Biochemist: What is the target, and where does the binder sit?

Structural biologist: It is SdhE, an FAD assembly factor from Pseudomonadota. The binder, a nanobody, sits on a largely helical surface and its adjoining loops. All structures and changes in binding here are computed predictions, not measurements.

Biochemist: I number both chains sequentially, without an antibody scheme.

The target: MPQEIDPQARRRRVQYRANHRGTKEMDILLGRFADATLEQMTAGELVLFEQMLALPDPQLDGWIRGDQPPEIFADLIERIRAFHRF

The starting binder: QVQLVESGGGLVQAGDSLRVSCAGSGFTGPPVRMGWFRQAPGKEREFVASIGIEGLIYYADSVRGRFTISRDNAESMMYLQMNSLKPEDTAVYYCAAYERFAPSARDADYFAYWGQGTQVTVSS

Predicted complex (target, then binder):
């Protein structure tokens, strides 16, 4: 059977996870970015963002604030930095 | 339509420096990532360096510390300053770019646009 390919369900899941990080700061960093950008993402971009959101917030926060991210997330982190004008 | 044009290649001696440039046109906005790849005769094309729209840089281990990549988004230019050149750096150097973020900063398969290349030859 093909894997789930309902992009609307994936967008809802990603939007929920980005907005429910457990701290207001991380909700703002990830949730506001998701709210502004998810409808414009391709399927590949959504999968990548979902993969990144599964990682621990201290790591994501460090990457967003200037630490070198792993190559897989480099472009996405740069887009999040640009959104918040870091 | 997107075009990438390399310049600045040439013949130099081992230990010399050389700067190659890439001029881009036809992008609707600055590309997400630009990079340099190279291909020596009889070898597969290999990653050299890439730089993202916000300046995040990755280098191949073989060039780290000797090469410096930079980009000028306003002028649609990318540069590769190559110091301490070795005969092993002899190759055609290709400029490449893409506009959608990708799960890799060095995998050639994600780079949508390519220049025709500029030859760099390092003699001993």
């Amino acid at each position: 059977m093909p894997q789930e390919i309902d992009p609307q369900a994936r967008r809802r899941r990603v939007q929920y996870r980005a907005n429910h990080r457990g701290t207001k700061e991380m909700d703002i960093l990830l949730g506001r970015f998701a709210d502004a950008t998810l409808e414009q993402m391709t399927a590949g971009e959504l999968v990548l963002f979902e993969q990144m959101l599964a990682l621990p917030d201290p790591q994501l926060d460090g990457w967003i604030r200037g630490d070198q991210p792993p190559e897989i997330f480099a472009d996405l982190i740069e887009r999040i930095r640009a959104f918040h004008r870091f | 339509q997107v075009q990438l044009v390399e310049s600045g290649g040439g013949l130099v001696q081992a230990g010399d420096s050389l700067r190659v440039s890439c001029a881009g046109s036809g992008f609707t906005g600055p590309p997400v990532r630009m990079g340099w790849f190279r291909q020596a005769p009889g070898k597969e094309r290999e990653f050299v360096a890439s730089i993202g729209i916000e300046g995040l840089i990755y280098y191949a281990d073989s060039v780290r510390g000797r090469f410096t990549i930079s980009r000028d988004n306003a002028e649609s230019m990318m540069y590769l300053q190559m110091n301490s050149l070795k005969p092993e750096d002899t190759a055609v150097y290709y400029c490449a770019a893409y506009e959608r973020f990708a799960p890799s900063a060095r995998d050639a398969d994600y780079f949508a646009y390519w220049g025709q290349g500029t030859q760099v030859t390092v003699s001993s």

The binder's Tyr98, in CDR3, packs against and hydrogen-bonds to the target's Asp75. Were it mutated to arginine, how would the binder fare?

Structural biologist: Likely far better. Arg98 forms a salt bridge with Asp75, and charge pairing probably suits that carboxylate better than a neutral hydroxyl does. Nearby, the binder's Pro103 and Ser104 gain contacts. This becomes the parent sequence, the best so far, on which further mutants are built.

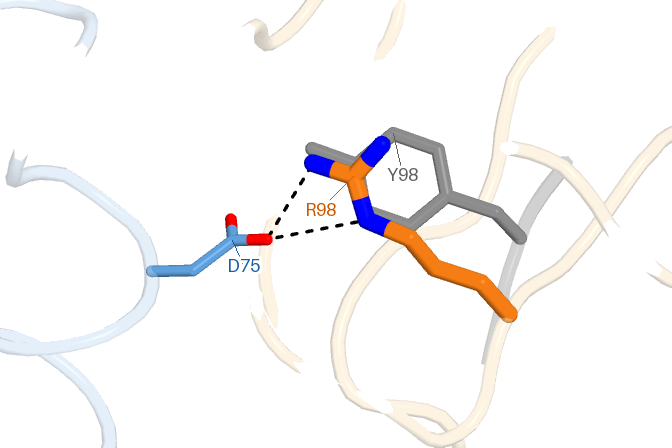
Tyrosine 98 to arginine beside the target's Asp75, with the old side chain gray, the new one orange and target residues blue. Only one of the repeated predictions is pictured each time, with dashes for its possible hydrogen bonds; the text follows the consensus of the predictions, so the two can differ.

Biochemist: Pro103 rests on the target's Leu48 and Ile72. Would proline 103 to methionine bind better or worse?

Structural biologist: Far worse, by prediction, with no reliable placement on the target. Methionine is hydrophobic too, so the proline ring may matter for shaping CDR3.

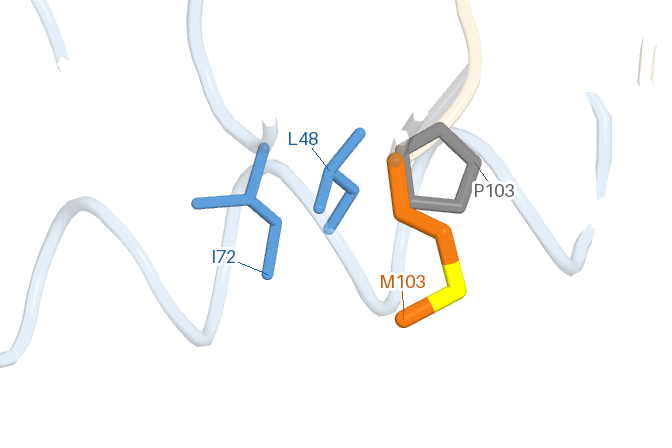
Proline 103 to methionine, with the target's Leu48 and Ile72.

Biochemist: Gly52, in CDR2, grazes the target's Glu78, Arg98 pairs with Asp75, and Ser104 hydrogen-bonds to Glu71. How do glycine 52 to aspartate, arginine 98 to lysine and serine 104 to asparagine look together?

Structural biologist: Poor; predicted binding deteriorates sharply, and no convincing complex emerges. Aspartate might repel Glu78, but the three effects cannot be separated.

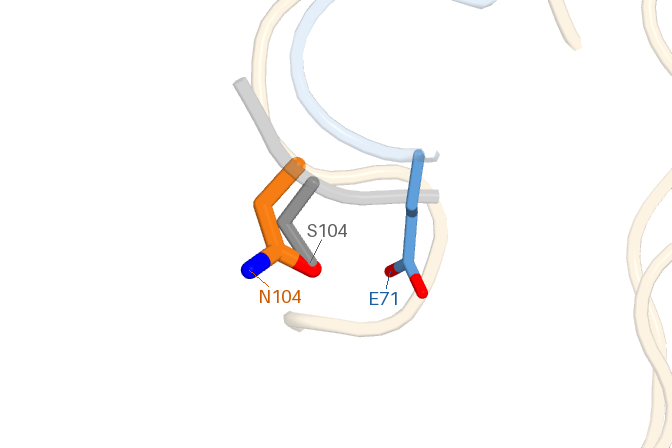
Serine 104 to asparagine near the target's Glu71, overlaid on the parent's pose.

Biochemist: Gly55 makes a backbone hydrogen bond to the target's Glu78, while Arg100 pairs with Glu45 and contacts Gln40 and Thr42. How would glycine 55 to tyrosine, arginine 98 to histidine and arginine 100 to tyrosine fare?

Structural biologist: Likely worse than the parent sequence. Tyr55 adds hydrogen bonds to the target's backbone, but His98 hardly reaches Asp75, and Tyr100 only packs against Glu45 and Arg79. The lost salt bridges plausibly outweigh the gains.

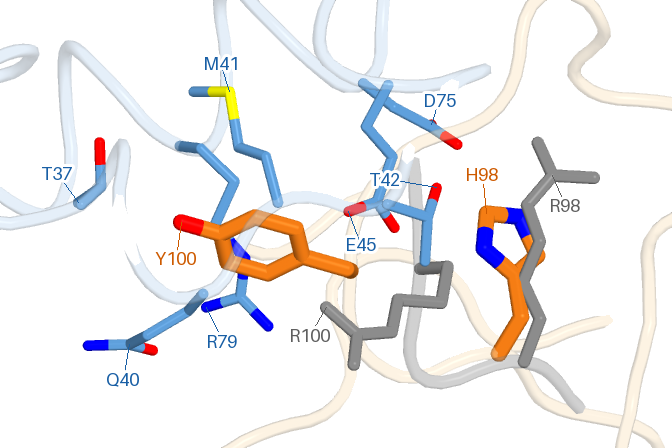
Arginine 100 to tyrosine and arginine 98 to histidine, with the target's Glu45, Asp75 and Arg79.

Biochemist: Would proline 103 to tyrosine, over the target's Leu48 and Ile72, bind better or worse?

Structural biologist: Much worse, the prediction says. Tyrosine touches both residues, yet the binder's Ser104 and Ala105 lose their hydrogen bonds to the target's Glu71. That again suggests proline holds the loop in shape.

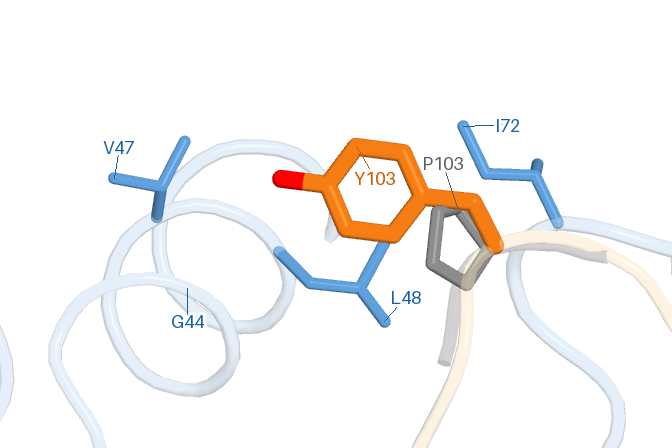
Proline 103 to tyrosine, with the target's Leu48 and Ile72.

Biochemist: Leu56, in CDR2, lies against the target's Pro69, Ala74 and Glu78. How does leucine 56 to arginine look, with proline 103 to serine?

Structural biologist: Poor, with a large predicted loss. Arg56 gains a salt bridge to Glu78 but approaches the target's like-charged Arg81, while Ser103 keeps Ile72 and loses Leu48. Either mutation could be responsible.

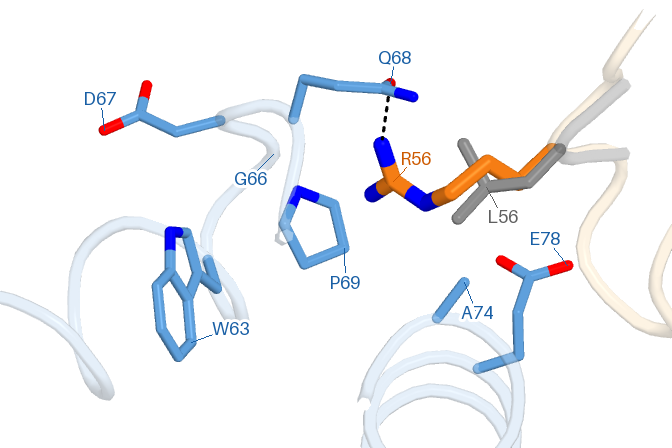
Leucine 56 to arginine, with the target's Gln68, Pro69, Ala74 and Glu78.

Biochemist: Ile53 packs on the target's Glu78; Ala105 touches Glu71 and bonds to it through the backbone. Were the binder to carry isoleucine 53 to arginine and alanine 105 to valine, how would it fare?

Structural biologist: Likely better, so this becomes the parent sequence. Arg53 only brushes Glu78, and Val105 keeps the packing without the hydrogen bond. The binder's Ile57 and Tyr58 gain contacts around the target's Gln68, while Arg100 loses some. These shifts do not clearly explain the gain.

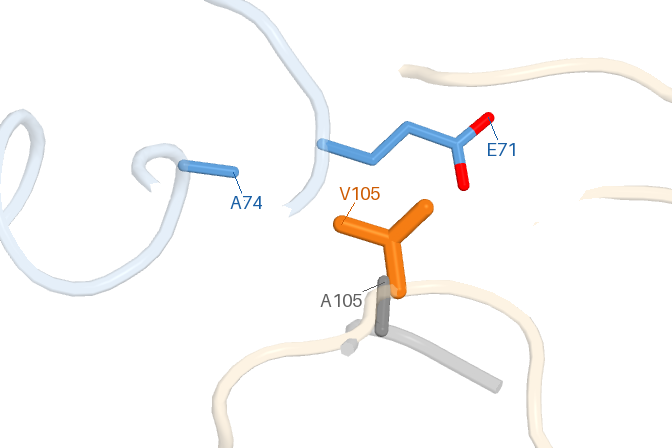
Alanine 105 to valine, with the target's Glu71 and Ala74.

Biochemist: Val32, in CDR1, skims the target's Asp75 and Glu78. Would valine 32 to threonine bind better or worse, combined with the reversions arginine 53 to isoleucine and valine 105 to alanine?

Structural biologist: Better, as predicted, making it the new parent sequence. Thr32 packs on Asp75 and Arg79 and hydrogen-bonds to Arg79, while Ile53, Ala105 and Arg100 recover their contacts. Only Thr32 distinguishes it from the earlier Arg98 parent, so threonine earns the credit for that advance, probably by offering a hydroxyl at valine's size.

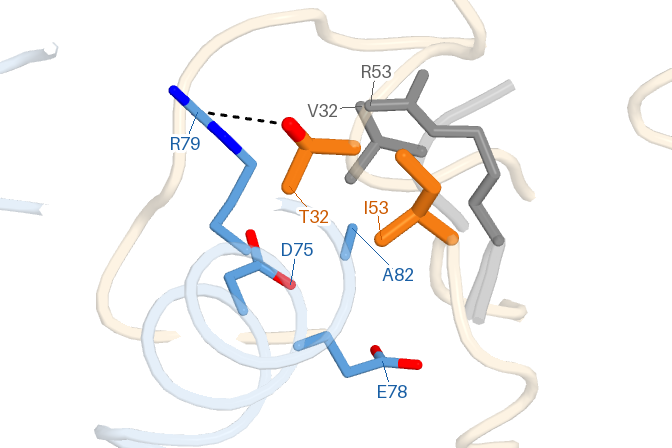
Valine 32 to threonine and arginine 53 to isoleucine, with the target's Asp75, Glu78, Arg79 and Ala82.

Biochemist: Phe101 nestles among the target's Met41, Glu45, Leu48, Asp75, Leu76 and Arg79. How does phenylalanine 101 to leucine look, with leucine 56 to tyrosine on the Pro69 patch?

Structural biologist: Unremarkable, with predicted binding about unchanged. Leu101 loses Met41 and Leu48, while Tyr56 gives up Ala74 but hydrogen-bonds to the target's Arg81. Losses and gains may cancel, and the parent sequence stays.

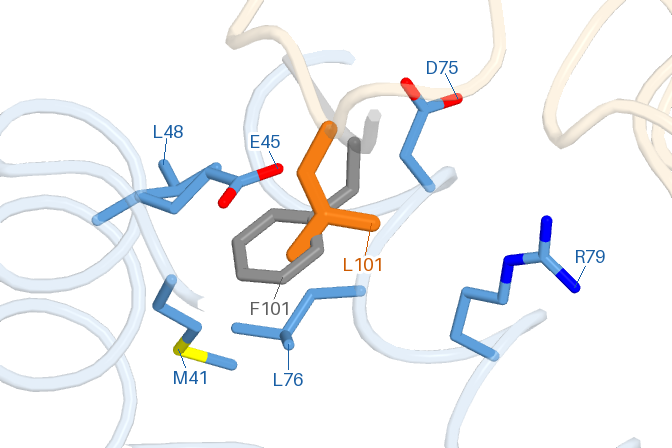
Phenylalanine 101 to leucine, with the target's Met41, Leu48 and Leu76.

Biochemist: Arg33, in CDR1, forms salt bridges with the target's Asp75 and Glu78. How would arginine 33 to tyrosine fare, with phenylalanine 101 to isoleucine in that pocket?

Structural biologist: Likely far worse. Tyr33 merely packs on Ala74 and Asp75. Ile101 touches the same residues that leucine does, so I suspect the missing salt bridges, though isoleucine's branching could contribute.

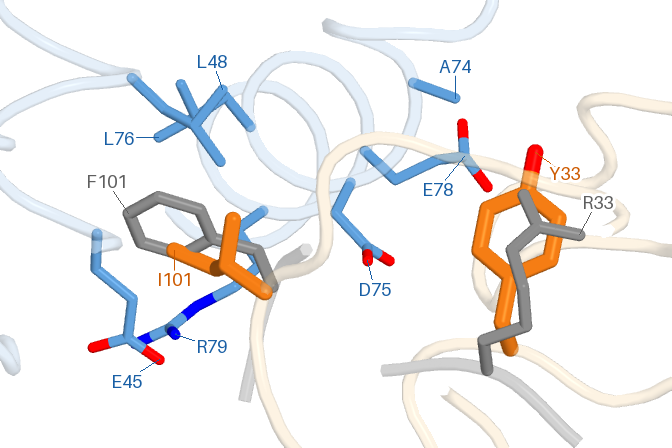
Phenylalanine 101 to isoleucine and arginine 33 to tyrosine, with the target's Asp75, Leu76 and Glu78.

Biochemist: Ile53 packs on the target's Glu78 and Ala82, and Tyr58 on Glu71 and Ala74. Would isoleucine 53 to leucine, tyrosine 58 to leucine and phenylalanine 101 to leucine together bind better or worse?

Structural biologist: Worse, in the prediction. Leu53 makes only a backbone bond to Glu78, Leu58 loses Ala74, and Leu101 again misses Met41 and Leu48. Thinner packing across these sites probably adds up.

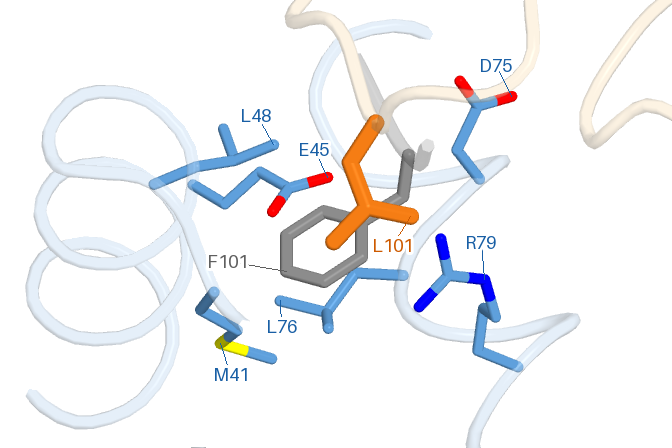
Phenylalanine 101 to leucine, with the target's Met41, Leu48 and Arg79.

Biochemist: Gly55 and Leu56 both make backbone hydrogen bonds to the target's Glu78, and Tyr58 covers Ala74. How do glycine 55 to glutamine, leucine 56 to proline and tyrosine 58 to proline look?

Structural biologist: Poor; predicted binding falls steeply, and the binder finds no dependable position. Proline lacks a backbone NH and restricts the chain, so this combination may distort CDR2.

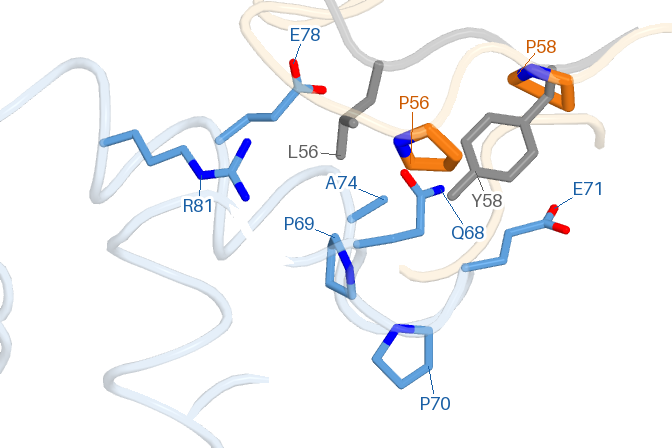
Leucine 56 to proline and tyrosine 58 to proline near the target's Pro69, Glu71 and Glu78, overlaid on the parent's pose.

Biochemist: Were the binder to carry only arginine 33 to aspartate, where it pairs with the target's Asp75 and Glu78, how would it fare?

Structural biologist: Likely far worse, with no credible docking. A carboxylate would face two others, presumably turning attraction into repulsion. Together with the tyrosine mutant, this argues for positive charge here.

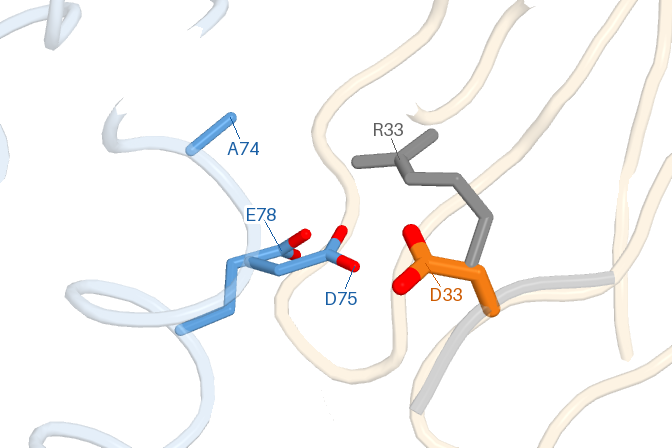
Arginine 33 to aspartate near the target's Asp75 and Glu78, overlaid on the parent's pose.

Biochemist: Glu54, in CDR2, pairs with the target's Arg85 and packs on Glu78, Arg81 and Ala82. Would glutamate 54 to arginine bind better or worse?

Structural biologist: Neither; it is predicted to be about the same and is not kept. Arg54 loses the salt bridge, retains the backbone bond to Glu78 and reaches the backbone of the target's Phe86. Charge seems to matter little here.

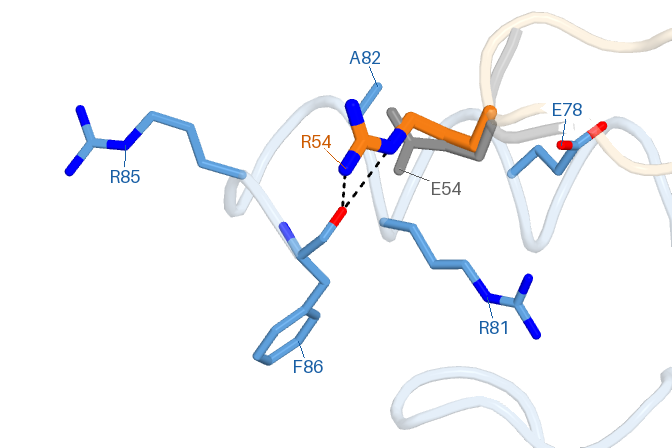
Glutamate 54 to arginine, with the target's Glu78, Arg85 and Phe86.

Biochemist: Arg100 pairs with the target's Glu45 and hydrogen-bonds to the Gln40 backbone. How does arginine 100 to lysine look?

Structural biologist: Poor; computed binding deteriorates. Lys100 still packs on Thr42 and Glu45 but makes neither polar contact. Arginine's longer, branched tip probably bridges sites that lysine cannot.

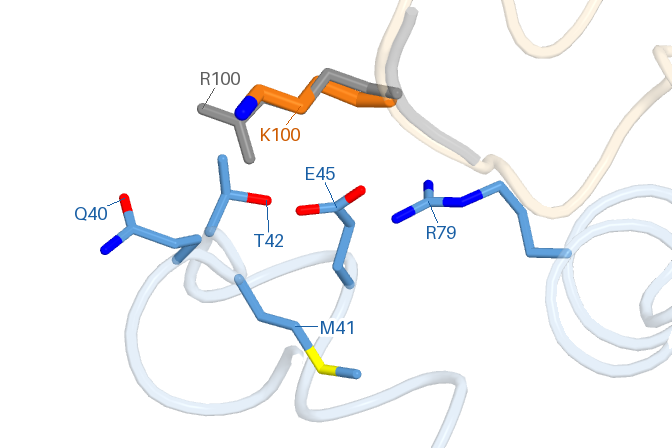
Arginine 100 to lysine, with the target's Gln40, Thr42 and Glu45.

Biochemist: How would phenylalanine 101 to arginine fare, in the pocket lined by the target's Met41, Leu48 and Leu76?

Structural biologist: Likely far worse, and no trustworthy arrangement appears. Burying a charge among hydrophobic side chains, beside the target's Arg79, is probably costly.

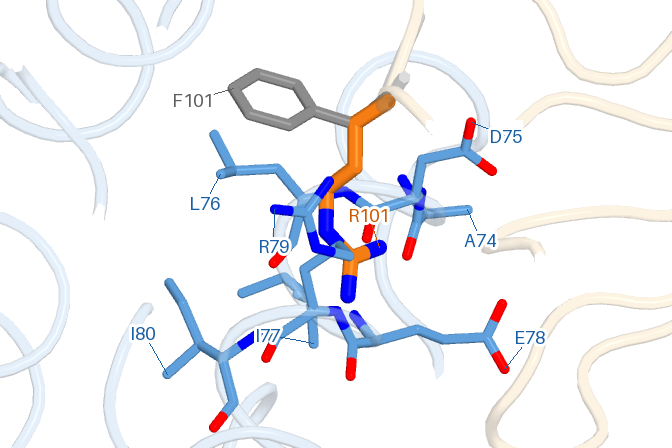
Phenylalanine 101 to arginine near the target's Asp75, Leu76 and Arg79, overlaid on the parent's pose.

Biochemist: At those same two sites, would arginine 100 to lysine with phenylalanine 101 to methionine bind better or worse?

Structural biologist: Neither; the prediction roughly matches the parent sequence, which stays. Lys100 again lacks its polar contacts, while Met101 keeps all of phenylalanine's partners except Leu48. Since lysine alone is predicted worse, methionine appears to compensate, though the contacts do not show how.

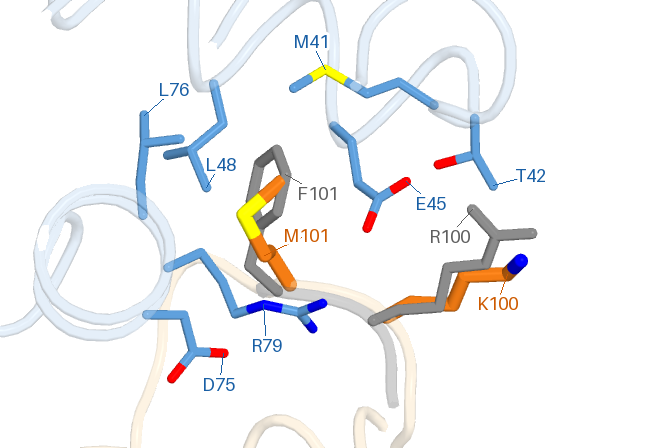
Phenylalanine 101 to methionine and arginine 100 to lysine, with the target's Met41, Glu45 and Leu76.

Biochemist: Ile53 and Leu56 flank the target's Glu78, reaching Ala82 on one side and Pro69 and Ala74 on the other. How do isoleucine 53 to proline and leucine 56 to asparagine look?

Structural biologist: Poor, with predicted binding much reduced. Both now touch only Glu78, and the binder's Arg33 loses its salt bridge to that residue. Lost hydrophobic packing and a shifted loop may both contribute.

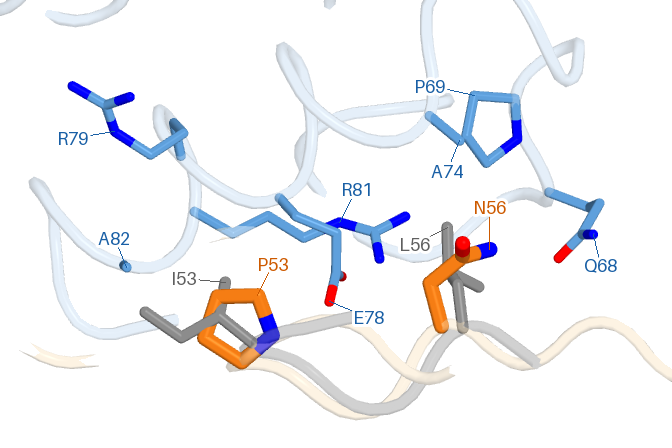
Leucine 56 to asparagine and isoleucine 53 to proline, with the target's Pro69, Ala74, Glu78 and Ala82.

Biochemist: Which design is best overall?

Structural biologist: The one carrying tyrosine 98 to arginine and valine 32 to threonine. It is predicted to bind far better than the start, with a confidently modelled interface.

Its sequence: QVQLVESGGGLVQAGDSLRVSCAGSGFTGPPTRMGWFRQAPGKEREFVASIGIEGLIYYADSVRGRFTISRDNAESMMYLQMNSLKPEDTAVYYCAARERFAPSARDADYFAYWGQGTQVTVSS

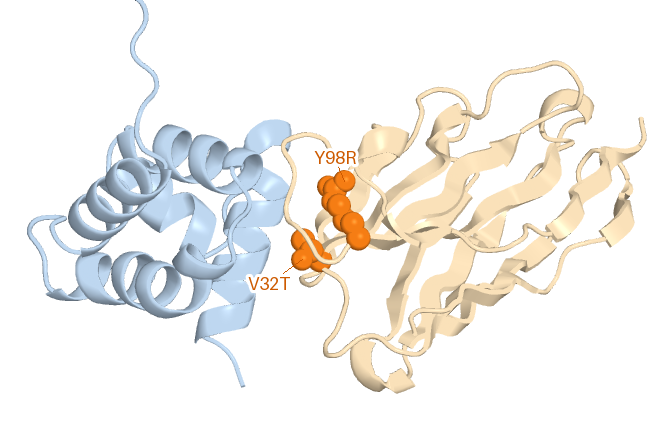
The final complex, with the target pale blue, the binder pale orange and side chains that differ from the start as orange spheres.

Biochemist: So what does this target want from a binder?

Structural biologist: The predictions favor arginines facing its acidic residues: binder position 33 against Asp75 and Glu78, 98 against Asp75, and 100 against Glu45. They favor threonine at 32, bonding to the target's Arg79, and a hydrophobic side chain at 101, phenylalanine or perhaps methionine, in the pocket around Met41 and Leu76. Proline suits 103, over the target's Leu48 and Ile72. CDR2 appears to need its backbone bonds to Glu78 and bulky packing at 56 and 58, while 54 tolerates either charge.

They argue against an acid at 33, arginine at 101, replacing Pro103 and, less certainly because those mutations come in groups, prolines in CDR2.